The target was a plant peptidylprolyl isomerase, or possibly a single domain of one. Its binding site was largely helical and mixed aromatic and aliphatic side chains with acidic and basic ones. The binder was an 89-residue miniprotein. Nothing here was measured: every structure and every effect on binding was computed.

Target sequence: MVLDCDCHNVKALYRRAQVYMEIADLILAELDIKKAIEADPQNREVKLLQKSLKQLQAESNKRDAKFYANMFARVTKDSSVATKVGYFACD

Starting binder: MSRMELMMNIAKTFRNYAHKGVASGMAARRKTHLYLEQGVSVEKILEVMKEVLEMHLDYTSDPREIRRYRRAFRVAKAVLEEIKAELSN

This is the structural model for those sequences.
Amino acid sequence: MVLDCDCHNVKALYRRAQVYMEIADLILAELDIKKAIEADPQNREVKLLQKSLKQLQAESNKRDAKFYANMFARVTKDSSVATKVGYFACD
Amino acid sequence: MSRMELMMNIAKTFRNYAHKGVASGMAARRKTHLYLEQGVSVEKILEVMKEVLEMHLDYTSDPREIRRYRRAFRVAKAVLEEIKAELSN
């Protein structure tokens, strides 16, 4: 089944989200799970997969909380640069 | 897509790949296209990837994590170069 041609196929979206979860790409897994829910809101298997994803996201956030805090602090320390980034993006 | 949003996206990707020891060209390709669709240039993606790599390398002294971050970067950069070439044709 060609996913690019059948992006609304719930079963294919479910399987691809599982693959993304296995490789820990939780951003792409979430995108496919959301598409699957939109296509079949009553699908219990997809809802269960979403719960598993949320657990993986929570575990990832807890594992790396200190790293994200340090990164956010570095970005916030450059907040005058963040204002200039907004200006820069407008150019 | 703002620079901060791009940076967070890339950082989460690298952290999760490094944790699992896996770097996926398939996922990197899809993500690159998602960024391009939101108006981010190939050059901006590379710039932010380099910054995120530096932050990861500054955070850890574990040689295993260093190898995994560098692999994640190499896979993503190779994909960027492929897509850049495709756009030029």

In the starting model, binder helices 1 and 3 lay against the target's F67 and M71, while helix 2 faced the region from target Y20 to D32. All substitutions were made in the binder. Each variant was built on and compared with the baseline, the best design up to that point.

## Variant 1: L34V/D58W

L34V/D58W was predicted to weaken binding greatly. In helix 2, L34 had only grazed target L31, while D58 in helix 3 had formed a salt bridge with target R74. Tryptophan cannot supply that negative charge, a plausible cost. However, the variant could not be placed reliably on the target, and neither substitution was tested alone.

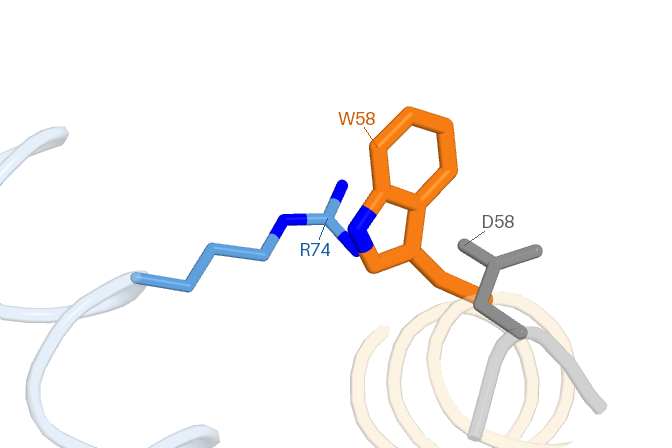
D58W beside target R74, with the old side chain in gray, the new one in orange and target residues in blue. Here and below, any dashes link polar atoms that lie close in one sampled model; the text counts only contacts that most of the models share.

## Variant 2: N16W

With N16W, predicted binding was much weaker. The small amide of N16, in helix 1, had touched target A24 and hydrogen-bonded to target S60 and R63. Tryptophan lost those bonds and lay against target I23, A24 and D25. The binder shifted, giving up helix 1 contacts with target Y68 and M71 while making others, which suggested that the ring was too bulky here.

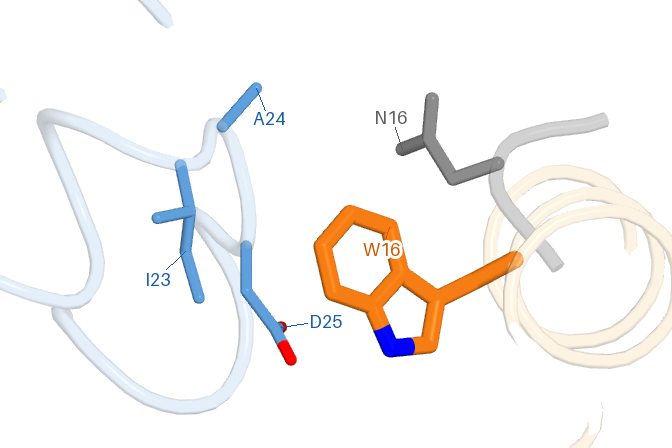
N16W near target I23, A24 and D25, with the old binder superimposed on the new pose.

## Variant 3: H56S

H56S was expected to enhance affinity, and it became the baseline. Both histidine and serine at this helix 3 position touched target F67, and binder L34 gained contact with target L31. A smaller side chain may have eased the fit, but the contacts offered no clear explanation.

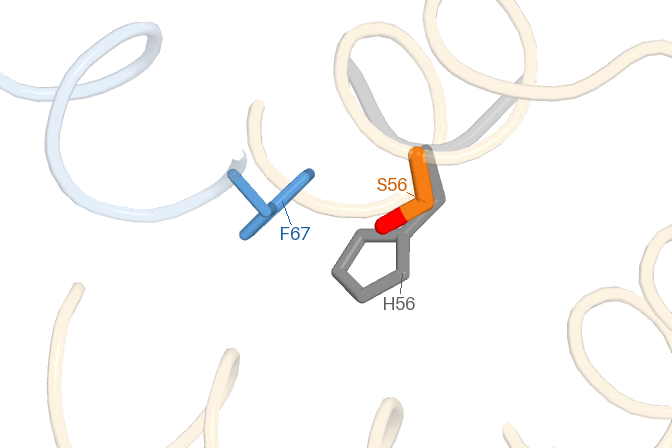
H56S beside target F67.

## Variant 4: M7F

Predicted binding was weaker for M7F. Like methionine, the phenylalanine in helix 1 touched target M71 and V75. Binder M8 lost target M71, however, and the contacts of helix 3 were rearranged. A rigid ring may have suited this nonpolar patch less well than a flexible chain.

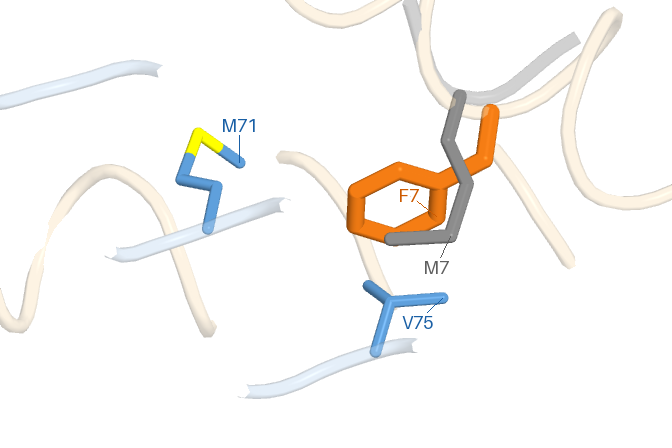
M7F with target M71 and V75.

## Variant 5: M55I/Y59L

M55I/Y59L left predicted binding essentially unchanged and was not retained. In helix 3, isoleucine kept methionine's contacts with target M71 and R74. Y59 had touched target K66 and F67 and hydrogen-bonded to the F67 backbone; leucine lost that bond and met F67, N70 and M71. Binder M7 and M8 both lost target M71, so gains and losses may have balanced.

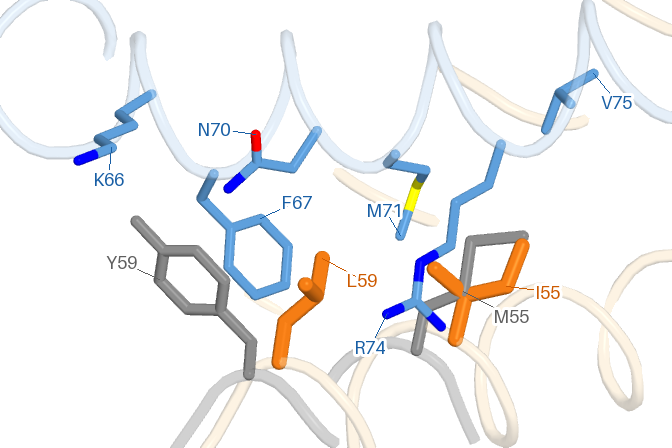
M55I/Y59L with target K66, F67, N70, M71, R74 and V75.

## Variant 6: M55I

On its own, M55I was expected to reduce affinity. Isoleucine added target F67 to the existing M71 and R74 contacts, and binder H19 gained a hydrogen bond to target D64, so the contacts did not explain the decline. The comparison implied that Y59L had compensated for M55I in the preceding variant.

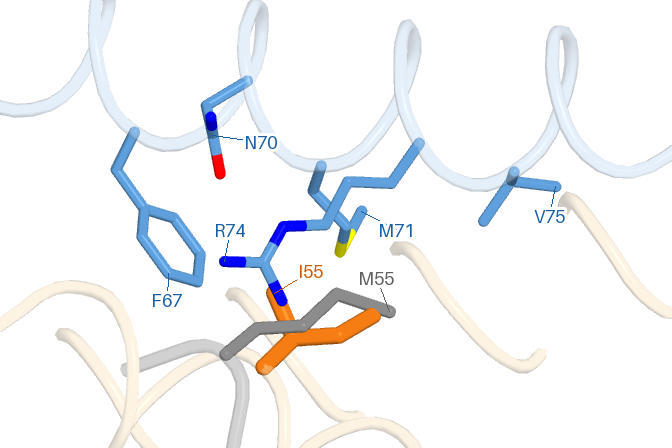
M55I among target F67, N70, M71, R74 and V75.

## Variant 7: R30Y

R30Y was predicted to weaken binding. In helix 2, R30 had formed a salt bridge with target D32 and a hydrogen bond with target Y20, while touching target L28 and L31. Tyrosine hydrogen-bonded to target R16 and D32 but carried no charge. The salt bridge apparently mattered more than arginine's proximity to the like charges of target R16 and K35.

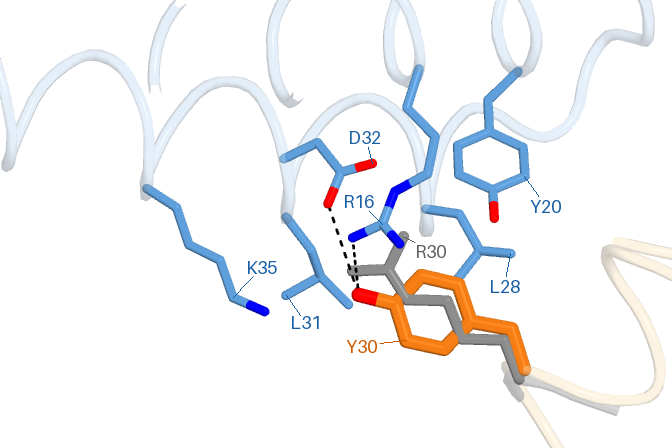
R30Y with target R16, Y20, L28, L31, D32 and K35.

## Variant 8: K31H/M55I

For K31H/M55I, predicted binding was stronger, and both substitutions joined H56S in the baseline. K31, in helix 2, had formed a salt bridge with target D25 and touched target L28. Histidine hydrogen-bonded to D25 and rested against D25, I27 and L28, while I55 again reached target F67.

Because M55I alone had been unfavorable, the gain pointed to K31H, by itself or in cooperation with I55. Its compact, polar ring plausibly suited an aspartate bordered by nonpolar residues.

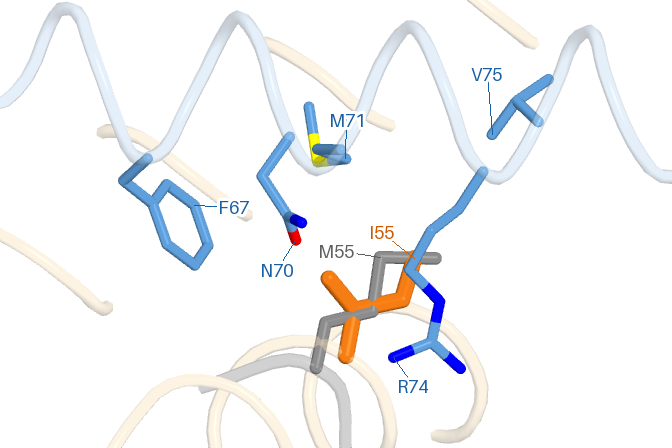
M55I, from the K31H/M55I variant, with target F67, N70, M71, R74 and V75.

## Variant 9: Y59F

Y59F made no appreciable difference to predicted binding, so tyrosine stayed. Phenylalanine preserved the contacts with target K66, F67 and N70 but lacked the hydroxyl needed to bond to the F67 backbone. That hydrogen bond therefore appeared dispensable.

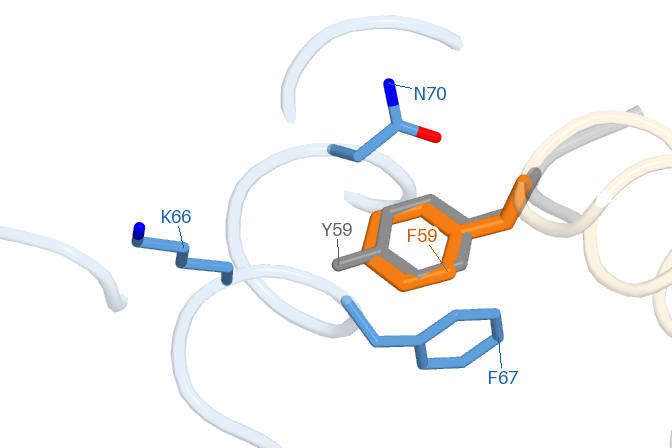
Y59F against target K66, F67 and N70.

## Variant 10: Y17W/H31K

Y17W/H31K was expected to reduce affinity. Y17, in helix 1, had hydrogen-bonded to target D25, whereas tryptophan bonded to the backbone of target I23. Lysine restored the salt bridge with D25 but lost histidine's contact with target I27. Both substitutions altered the fit around D25, and their effects could not be separated.

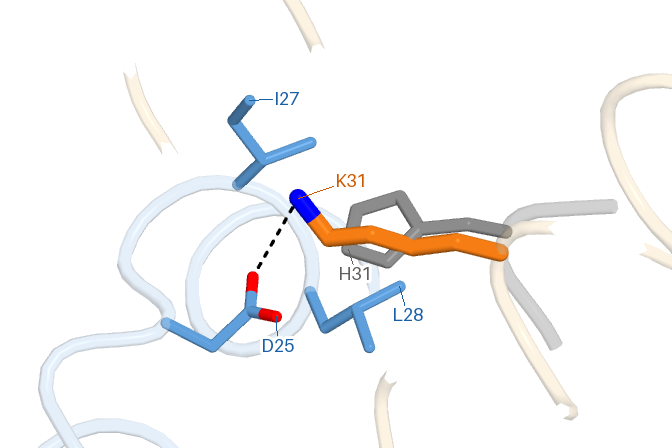
H31K near target D25, I27 and L28.

## Variant 11: I55F/Y59H

Predicted binding was weaker with I55F/Y59H. F55 added target N70 to isoleucine's contacts, but H59 touched only target F67, losing K66, N70 and the backbone hydrogen bond. Elsewhere, binder K20 approached the like charge of target R63. Either substitution could have been responsible.

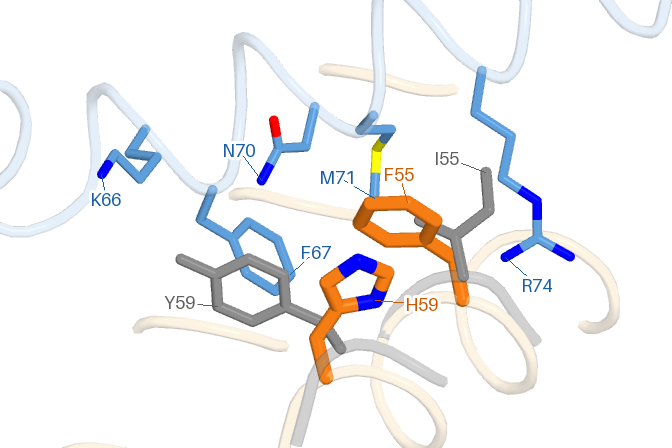
I55F/Y59H with target K66, F67, N70, M71 and R74.

## Variant 12: I55F

I55F alone was also predicted to weaken binding, so the previous decline did not require Y59H. The ring touched target F67, N70, M71 and R74, but binder Y17 no longer rested against target D25. The added bulk may have disturbed the seating of the binder.

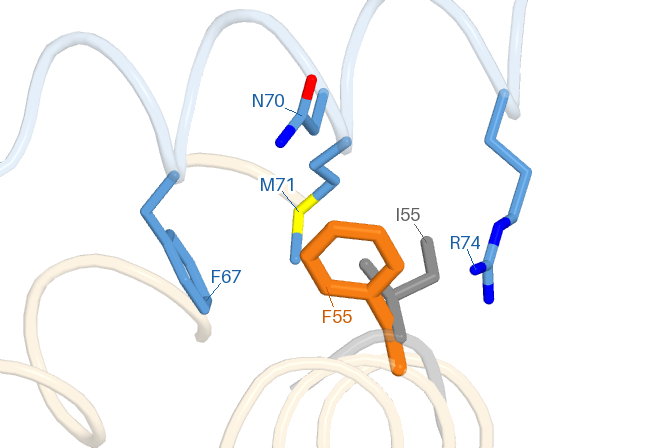
I55F among target F67, N70, M71 and R74.

## Variant 13: R30F

The substitution R30F was expected to reduce affinity. Phenylalanine still touched target Y20 and L28, but it could form neither the hydrogen bond to Y20 nor the salt bridge with target D32. As with tyrosine, an aromatic ring seemed a poor exchange for arginine's charge.

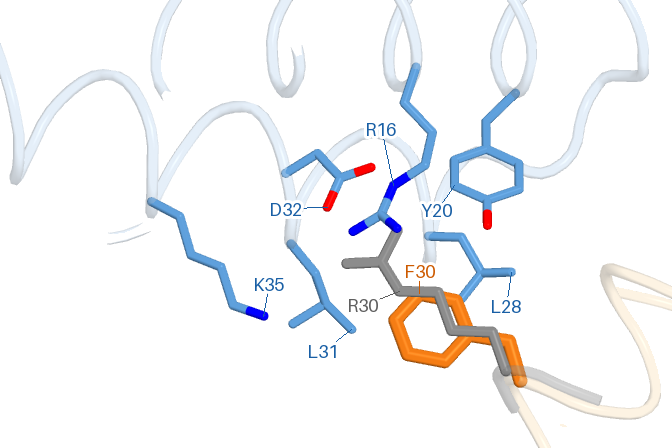
R30F with target R16, Y20, L28, L31, D32 and K35.

## Variant 14: H31R/I55M

With H31R/I55M, predicted binding was far weaker. Arginine formed a salt bridge with target D25 but lost histidine's contacts with target I27 and L28, and methionine did not reach target F67. Since methionine had outperformed isoleucine in an earlier background, H31R was the likelier cause, although it was not isolated.

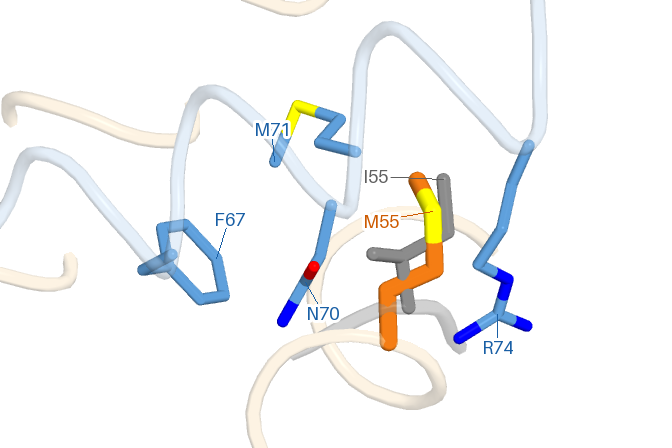
I55M with target F67, N70, M71 and R74.

## Variant 15: A11L/N16Y

A11L/N16Y was predicted to weaken binding. In helix 1, leucine extended alanine's contact with target M71 to F67 and Y68. Y16 lay along target A24 to I27 but lost asparagine's hydrogen bonds to target S60, R63 and the A24 backbone. Binder Y17 also lost target D25. The result echoed N16W, though A11L may have contributed.

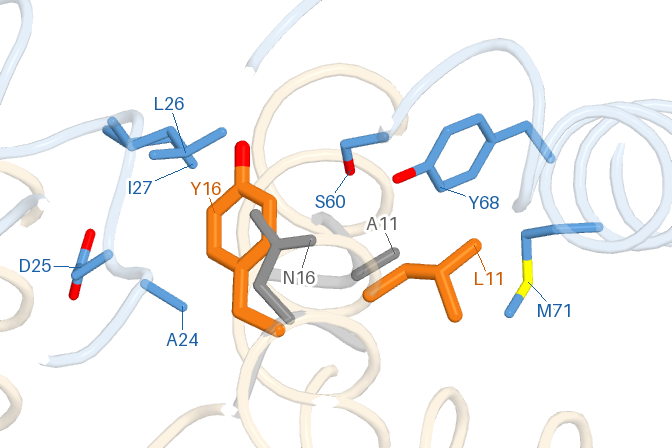
A11L/N16Y with target A24, D25, L26, I27, S60, Y68 and M71.

## Variant 16: E54Q/I55L

E54Q/I55L was expected to reduce affinity. Neither side chain at position 54, in helix 3, made a lasting contact with the target. Leucine kept target M71 and R74 but lost F67, as did binder S56, and Y59 lost its backbone hydrogen bond. A looser fit around F67 was a plausible cause, though the charge change could not be excluded.

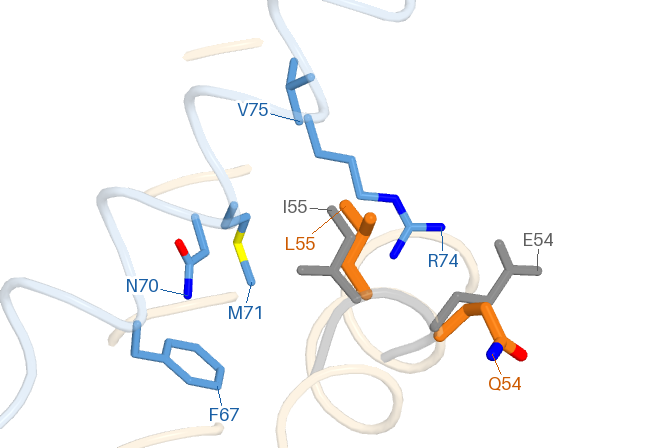
E54Q/I55L with target F67, N70, M71, R74 and V75.

## The final design and the target's preferences

The best design was variant 8, carrying K31H/M55I/H56S. Its interface was modelled with confidence, and its predicted binding was much stronger than that of the starting binder.

Final binder: MSRMELMMNIAKTFRNYAHKGVASGMAARRHTHLYLEQGVSVEKILEVMKEVLEISLDYTSDPREIRRYRRAFRVAKAVLEEIKAELSN

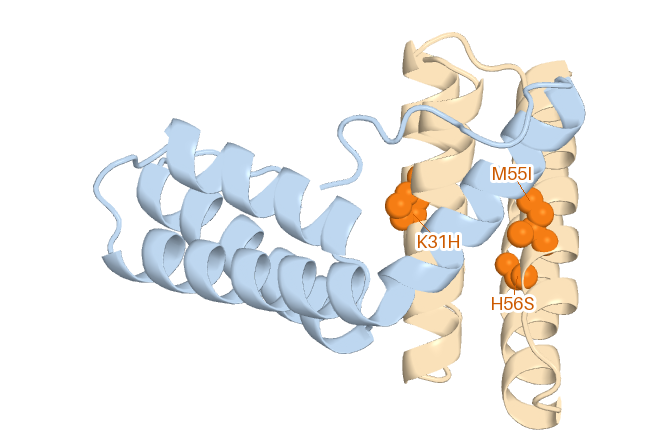
The final complex, with the target in pale blue, the binder in pale orange and the substituted side chains as orange spheres.

The predictions favored nonpolar coverage of target F67, Y68, M71, F72 and V75, supplied mainly by binder M4, M7, M8, A11, I55 and Y59. Phenylalanine was disfavored at positions 7 and 55, and serine was preferred to histidine at 56. Isoleucine at 55 was part of an improvement only alongside H31. Position 59 tolerated phenylalanine and, with I55, leucine.

Among the polar contacts, the predictions favored the small amide of N16 at target S60 and R63, the charge of R30 at target D32, and H31 where target D25 adjoined I27 and L28. The final model also retained Y17 at target D25 and salt bridges from R15 to target D64 and from D58 to target R74, although none was tested alone. The changes to avoid, by these predictions, were aromatic rings at 16 or 30 and probably long basic side chains at 31.